Interviewer: The target is a winged helix-turn-helix transcriptional regulator from Burkholderiales, possibly just one domain of it.

Target sequence: MPKKVDTVNQQAGDPVAGVVDALHAVVHRLRAAAAAEPLEDGLAPMEGRALGFFLRQPGATASQLVEHSGRDKAQVARLVAVLRERGLLEARPDEQDRRISRLHPTAAAARLHQRVMQVRRRSAAQALAVLNQDEQRQLQALLQRVAAGG

Starting binder: SEDEAVVKIFYGLNIYKAILKKQIEELEKKGDEGSEELKFLKKQKSDVEDLIDFFYDPAEDIFESNGQADLFYFIYNIQ

Predicted structure:
């Protein structure tokens, strides 16, 4: 059973603490919901980002993903290798400089990514469904206050 | 709607990541490397980063469809 939220010790004038507690609870529910999704051969979170990047920019390079994602070259190289091994990306040499490897998503990649996107949207809605509309408004208001800096 | 849920969650995750990053930096400045609190915060931050990646593509799609691409990148880069 989840722990009862202890609100007795919260400082009344510190909305950041309330937002942090709420975000922790949301993270817990999202992880549980993600683990429950029946998606055989899905995409790890960063695999989905990488595939989405190449779906929007077919023929981009791994270096362009490094720049876009802020991940280091070694991480991106391993990620691209996994996606190629799964048949989700194809490498083709650049027409003008054949030393440059350009990455093209396959039709299978597009289909898998679309299904994963739908699952992730439903996971978000499912996680917030445990809150009624008033509670969702309160959570939104707390987040907006933190983002505005007070 | 499903889109509103994605937006709210993505926003909250990026705020929480920034809070965790600051808390971790403060403990590291004090030389508390290896403490149980630091280990816990780093695990929480890693979990949050995975969820940000999980929701990144649907969030980006929604913000871009609404003409709000600049806001998406502002949220993603919250320090």
């Amino acid at each position: 059973m989840p722990k009862k939220v202890d609100t007795v010790n919260q400082q009344a004038g510190d909305p950041v603490a309330g937002v942090v507690d709420a975000l922790h609870a949301v993270v817990h529910r999202l992880r549980a919901a993600a683990a429950a999704e029946p998606l055989e051969d899905g995409l790890a979170p960063m695999e989905g980002r990488a595939l989405g990047f190449f779906l929007r920019q077919p023929g981009a390079t791994a270096s362009q993903l490094v720049e876009h994602s802020g991940r280091d070259k070694a991480q991106v190289a391993r990620l691209v290798a996994v996606l190629r091994e799964r048949g989700l990306l194809e490498a083709r040499p650049d027409e003008q400089d054949r030393r440059i490897s350009r990455l093209h998503p396959t039709a299978a990649a597009a289909r898998l990514h679309q299904r994963v996107m739908q699952v992730r949207r439903r996971s978000a809605a499912q996680a917030l469904a445990v809150l009624n509309q008033d509670e969702q408004r309160q959570l939104q208001a707390l987040l907006q206050r933190v983002a505005a800096g007070g | 709607s499903e889109d509103e849920a994605v937006v709210k969650i993505f926003y909250g995750l990026n705020i929480y990541k920034a809070i965790l990053k600051k808390q971790i930096e403060e403990l590291e400045k004090k030389g508390d490397e290896g403490s149980e609190e630091l280990k816990f915060l780093k695990k929480q931050k890693s979990d949050v980063e995975d969820l940000i990646d999980f929701f990144y593509d649907p969030a980006e799609d929604i913000f871009e469809s609404n003409g709000q691409a600049d806001l998406f990148y502002f949220i993603y880069n919250i320090q």

Designer: Every structure and outcome here is computed, and none is measured by experiment.

Interviewer: With D53Y, F54D and D57I in the starting binder, our first baseline, would it grip the target more firmly?

Designer: No, far less firmly in the prediction, with no reliable placement. In the baseline's second helix, D53 forms salt bridges with target R49 and R71, F54 lies against target A34, P45, R120 and S123, and D57 pairs with target R56. Two charges and a ring go together, so none can be blamed alone.

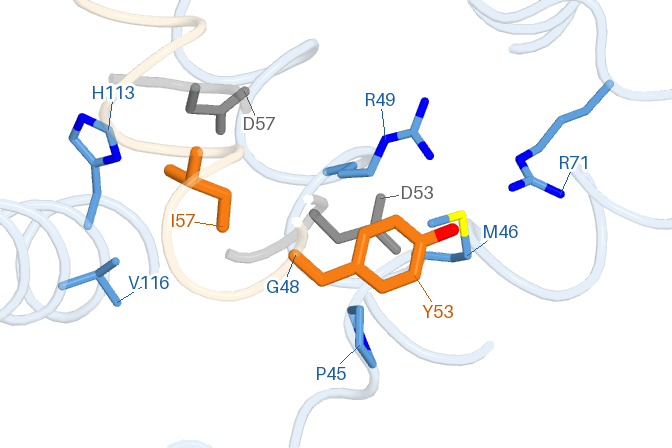
D53Y and D57I near target P45, R49, R71 and H113, with old side chains gray, new ones orange and target residues blue. The close-ups each come from a single predicted structure, whose polar contacts are dashed; the text counts only contacts that most of the models share.

Interviewer: Assume the binder takes K43F, D57S and E60R. Is binding predicted to drop?

Designer: Yes, steeply, and the model cannot settle on a pose. Binder K43 sits near the like charge of target R31, but any relief there comes with removing both acids that pair with target R56. Putting an arginine at binder position 60 may add repulsion.

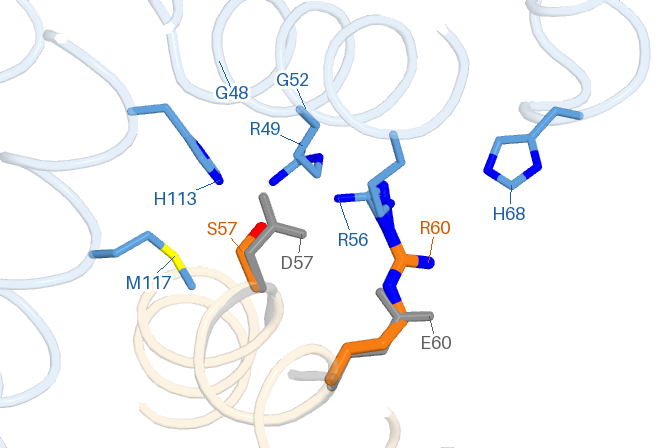
D57S and E60R with target R49, R56, H68 and H113.

Interviewer: Should Q44L, F54R and F55Y count as a gain in binding?

Designer: No, a large loss is predicted, with no trustworthy pose. In the baseline, Q44 hydrogen-bonds to target H24 and F55 touches target A124. I suspect F54R, which brings a positive charge toward target R120, but it isn't isolated.

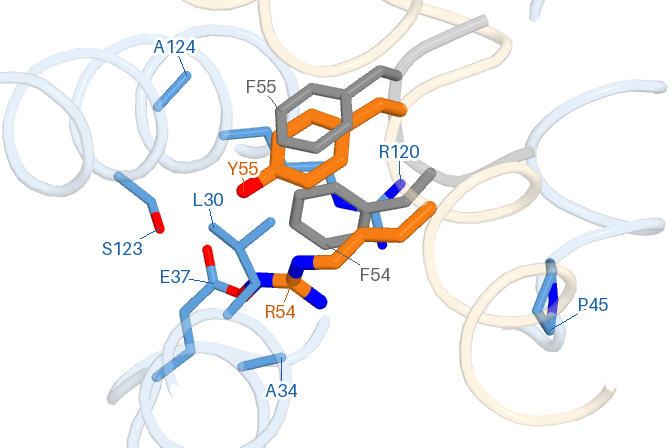
F54R and F55Y among target A34, P45, R120 and A124.

Interviewer: How does a binder with Y11I, Y16F and Y56F compare with the baseline in affinity?

Designer: It is predicted to match closely, so the baseline stays. In the binder's first helix, I11 gains contact with target L143, while F16 keeps target L23 and V27 and adds H24. Binder F56 still rests on target R49 but cannot hydrogen-bond to H68. Those hydroxyls seem dispensable, unless gains and losses cancel.

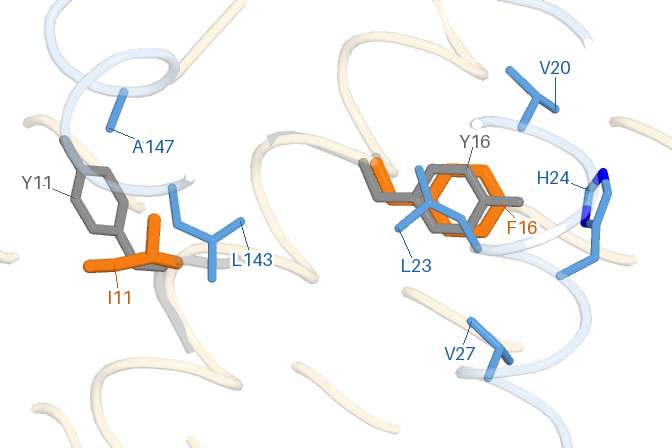
Y16F and Y11I with target L23, H24, V27 and L143.

Interviewer: Claim: a binder with Q44I, F55Y and D61L binds about as well as the baseline. True or false?

Designer: True, as modelled, and we keep the baseline. Binder I44 touches target H24 without the hydrogen bond, and L61 stays on target M117 without the salt bridge to R121. Binder Y55 keeps target A124 and adds a hydrogen bond to S123, so F55Y alone is unlikely to explain round three.

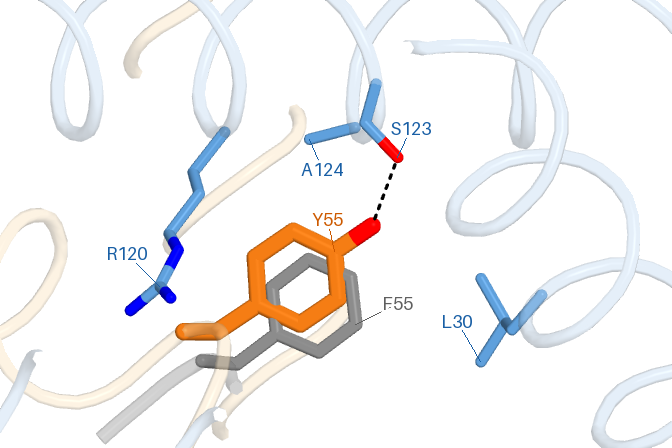
F55Y beside target L30, R120, S123 and A124.

Interviewer: Are E2F, D57E and Y76Q going to make binding worse?

Designer: Yes, predicted binding is worse. Binder F2 touches target R121, R122 and A125 as before, though without a complementary charge. Binder E57 keeps its bonds to target R56 and H113 and reaches more neighbours. In the binder's third helix, Q76 only grazes target R49, losing the tyrosine's hydrogen bond, which may be part of the cost.

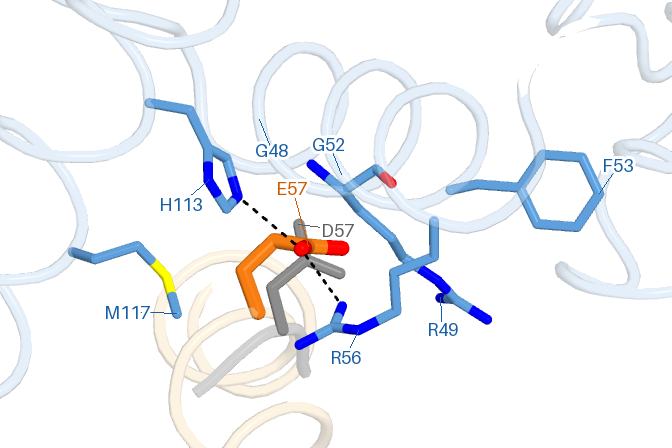
D57E with target G48, R49, R56, H113 and M117.

Interviewer: Had we F54Y, F55D and Y76D, would the binder hold on more firmly?

Designer: No, the predicted hold is much weaker and its placement uncertain. Binder F55D puts a charge where a ring meets nonpolar target A124, and Y76D removes the tyrosine that bonds to target R49. The smaller change, F54Y, can't be judged in this company.

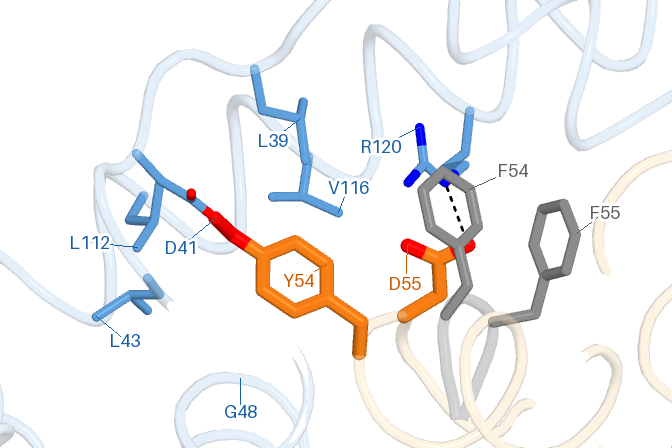
F54Y and F55D with target L39, L43, V116 and R120.

Interviewer: Suppose we introduce Q44R, L51Y and D61G. Does predicted binding fall?

Designer: Yes, sharply, and no dependable complex emerges. Binder L51 normally nestles against target V27, L30 and R31, where tyrosine may be too bulky. Binder R44 adds charge beside target H24, and glycine at 61 may loosen the binder's helix. Any of these could contribute.

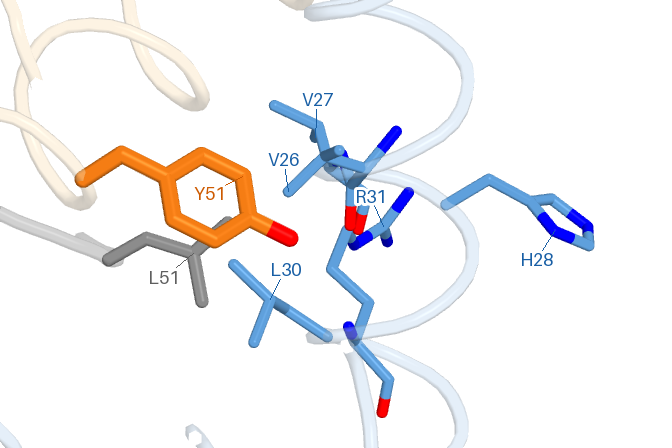
L51Y laid onto the earlier design's pose, near target V27, L30 and R31.

Interviewer: Is the combination of A5I, D57E and D61S a gain-of-binding variant?

Designer: No, it is predicted to lose heavily. Binder I5 meets target L128 instead of A124 and A125, and E2 loses target R121 and R122, suggesting that the larger side chain shifts the first helix. Binder S61 gives up the salt bridge to target R121, while E57 retains target R56 and H113.

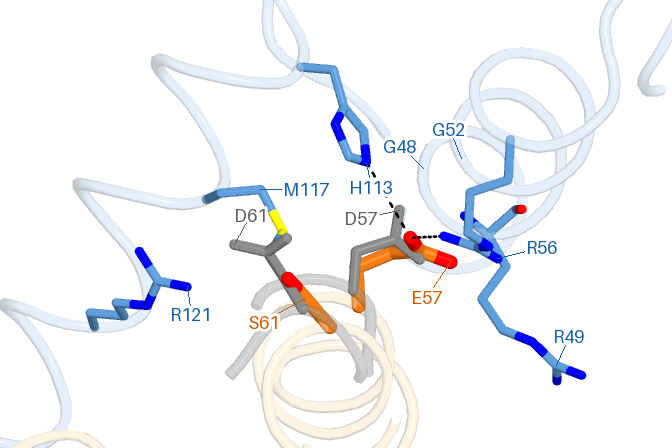
D57E and D61S with target R56, H113, M117 and R121.

Interviewer: How does V6Y alone compare with the baseline?

Designer: It falls far short in the prediction, which finds no convincing pose. Binder V6 fits against target R121 and A124. Since this is the only swap, the likely lesson is that the spot has too little room for an aromatic ring.

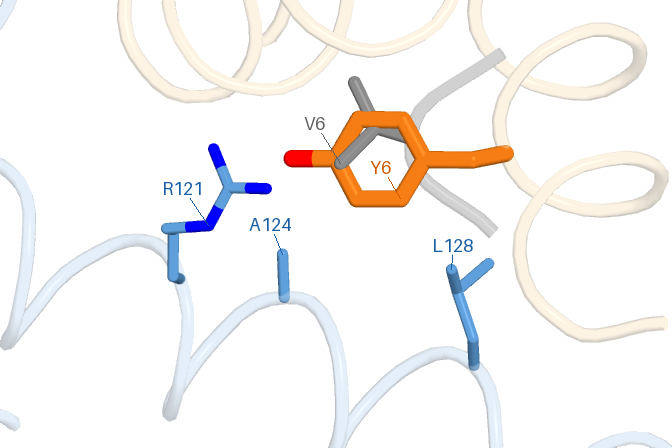
V6Y next to target R121, A124 and L128.

Interviewer: True or false: D47E leaves binding about equal to the baseline's.

Designer: True in the prediction, so it isn't kept. Either acid at binder position 47 lies against target R31 and forms a salt bridge with it, and the flexible arginine apparently accommodates both lengths. Binder K8 also picks up target Q140, with no evident benefit.

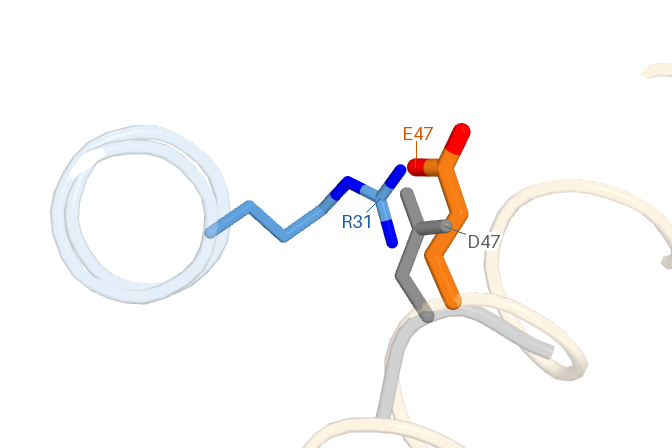
D47E beside target R31.

Interviewer: Will D53N, Y56M and D57E weaken binding?

Designer: No, it is computed to be about equal, and the baseline stands. Binder N53 loses the salt bridges to target R49 and R71, and M56 keeps target R49 but loses H68. Meanwhile binder E57 now pairs with target R120, and E60 with target R49. This reshuffling of charge pairs may offset the losses.

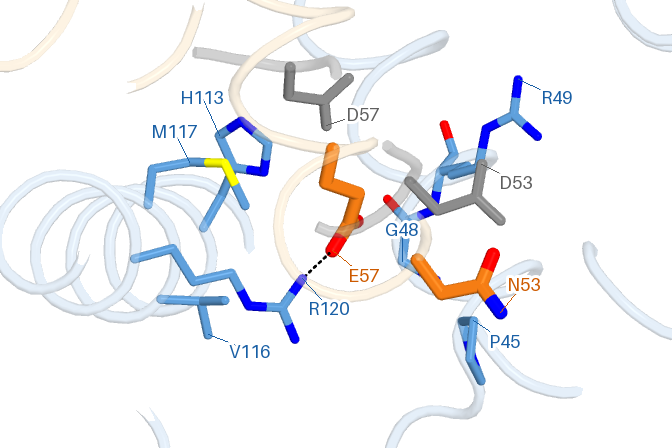
D57E and D53N with target P45, R49, H113 and R120.

Interviewer: Would I9L, E49L and D50E give a firmer hold?

Designer: Yes, a firmer one is predicted, and this becomes the baseline. Binder L9 keeps target A124 and L128 and also reaches L30, extending the nonpolar contact. Binder D50 only brushed target P45, whereas the longer E50 forms a salt bridge with target R31. Binder position 49 has no lasting contact either way. Both new contacts could help, but the credit can't be divided.

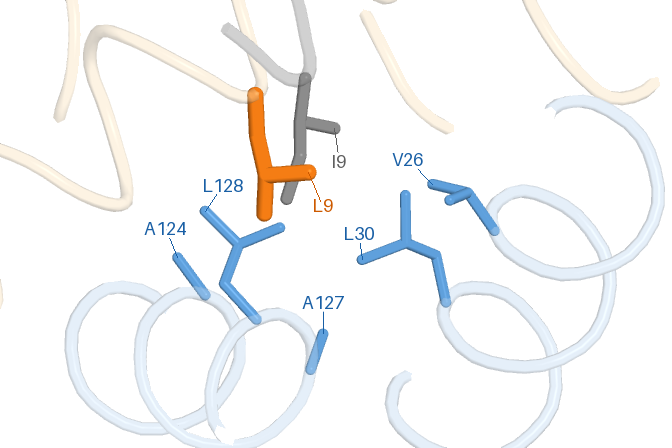
I9L among target L30, A124, A127 and L128.

Interviewer: Assume F55A is introduced into that baseline. Should we expect binding to drop?

Designer: Yes, a large drop is predicted. Binder F55 spans target L30 and A124, and alanine keeps hold of neither. Binder E2 also loses target R121 and R122, and A5 loses target A124. The ring seems to fill a gap and help seat the first helix, which fits tyrosine being tolerated here earlier.

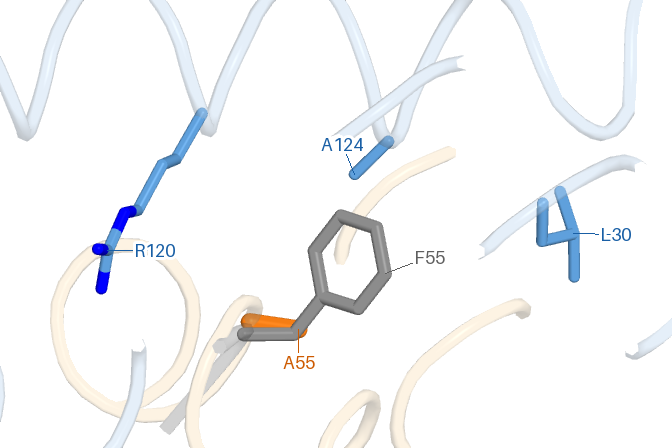
F55A with target L30, R120 and A124.

Interviewer: Do A5L, F40S and L51R amount to a gain in binding?

Designer: No, a loss is predicted. Binder L5 adds target L128 and Q136, but its neighbours E2, V6 and K8 each lose a contact. Binder S40 gives up a faint touch on target H24. Binder R51 loses target V27 and puts a positive charge against target R31, which probably suits that spot poorly.

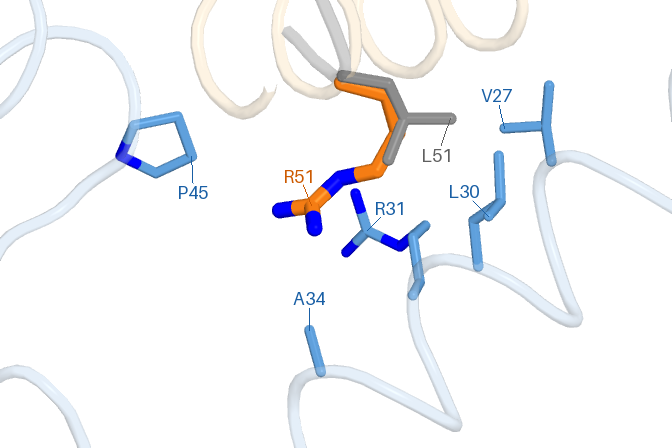
L51R near target V27, L30, R31 and A34.

Interviewer: How does F54Y by itself compare with the baseline in affinity?

Designer: It is predicted to outperform it, and we carry it forward. The binder's ring still lies against target A34, P45 and R120, and the backbone hydrogen bond to R120 remains. The added hydroxyl bonds to target E37, the likely source of the gain. That suggests round seven's loss involves the accompanying swaps, although the baseline differs.

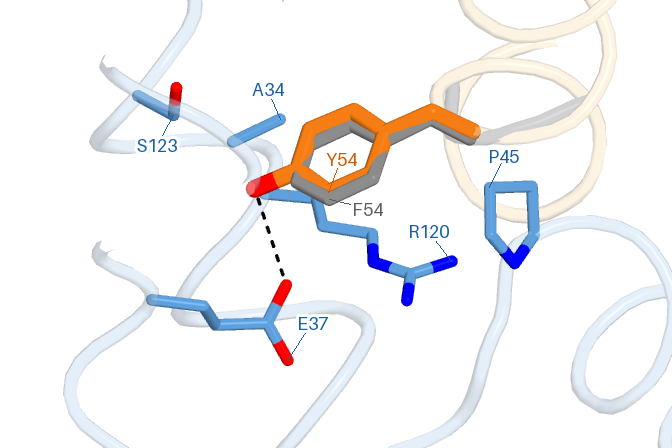
F54Y with target A34, E37, P45 and R120.

Interviewer: Claim: A5G, K22R and F40L leave binding about the same. True or false?

Designer: False, the variant is predicted to bind worse. Binder G5 only skims target A124 and L128, and glycine tends to destabilize helices. Binder L40 loses target H24, and R22 loses a marginal contact with target A147. Binder Y16 gains a hydrogen bond to the backbone of target H24, but Y54 loses its bond to target E37.

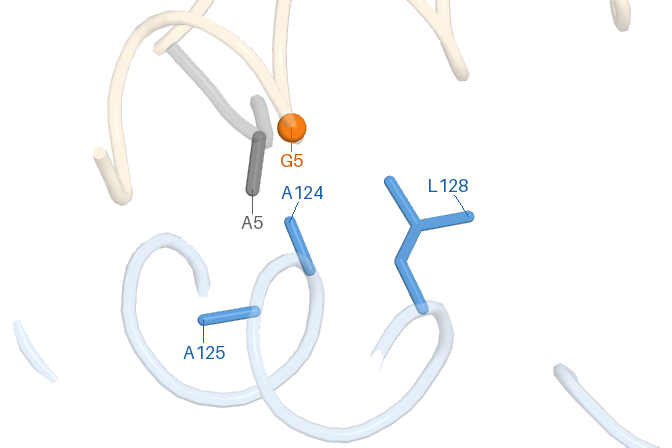
A5G beside target A124, A125 and L128.

Interviewer: Are K8I, Y11I and D57N going to bind the target worse?

Designer: No, far better in the prediction, and all three are kept. Binder I8 trades a hydrogen bond to target Q136 for wider contact, covering L128, Q136, L139 and Q140. Binder I11 gives up its predecessor's bond to target Q144 and reaches L143. Binder N57 hydrogen-bonds to the backbone of target G48 instead of to H113. Better nonpolar packing along the target's last helix is a plausible cause, but no swap is isolated, and Y11I also appears in the level result of round four.

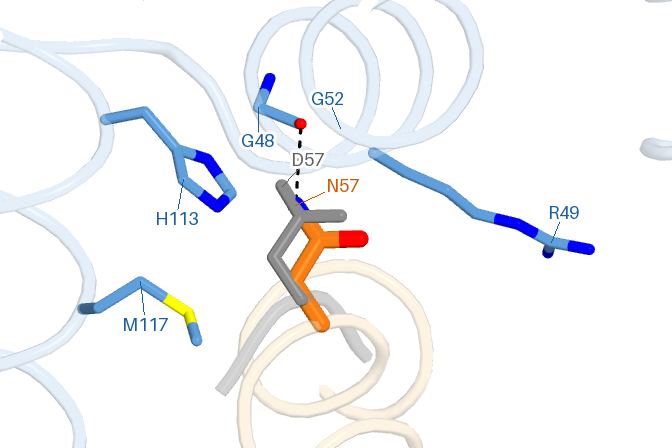
D57N with target G48, R49, H113 and M117.

Interviewer: Which design is best overall?

Designer: That one, predicted to bind far better than the start. It carries K8I, I9L, Y11I, E49L, D50E, F54Y and D57N.

Final binder: SEDEAVVILFIGLNIYKAILKKQIEELEKKGDEGSEELKFLKKQKSDVLELIDYFYNPAEDIFESNGQADLFYFIYNIQ

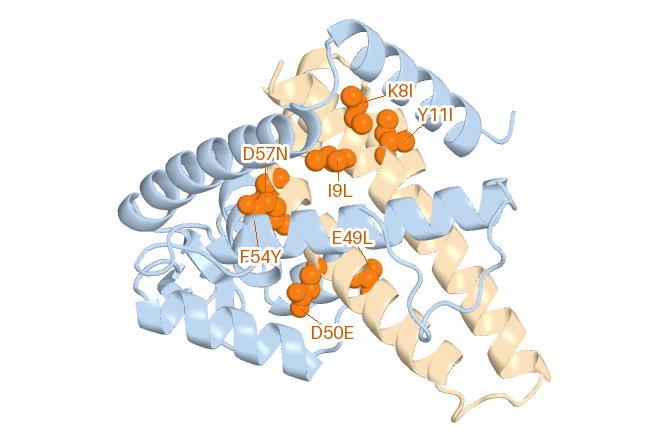
The whole final complex, with the target pale blue, the binder pale orange and side chains that differ from the start as orange spheres.

Interviewer: What does this target want from a binder?

Designer: The predictions favor a closely fitted nonpolar first helix, with aliphatic side chains at binder positions 8, 9, 11 and 15 against target L30, L128, L139 and L143. Binder positions 5 and 6 do best as alanine and valine. In the second helix, they favor leucine at 51, a ring at 55 for target L30 and A124, and tyrosine at 54 to reach target E37.

Around that core, the best design sets acids against the target's arginines: binder 47 and 50 for R31, 53 for R49 and R71, 60 and 64 for R56, and 3 and 61 for R121. Not every pair seems essential, and neutral asparagine serves at binder 57.

The clearest things to avoid are a bulky ring at binder position 6 and a tiny side chain at 55. Evidence from combined swaps also argues against a charge at 54 or 55, new positive charges facing the target's arginines, and replacing A5, L51 or Y76 in the binder.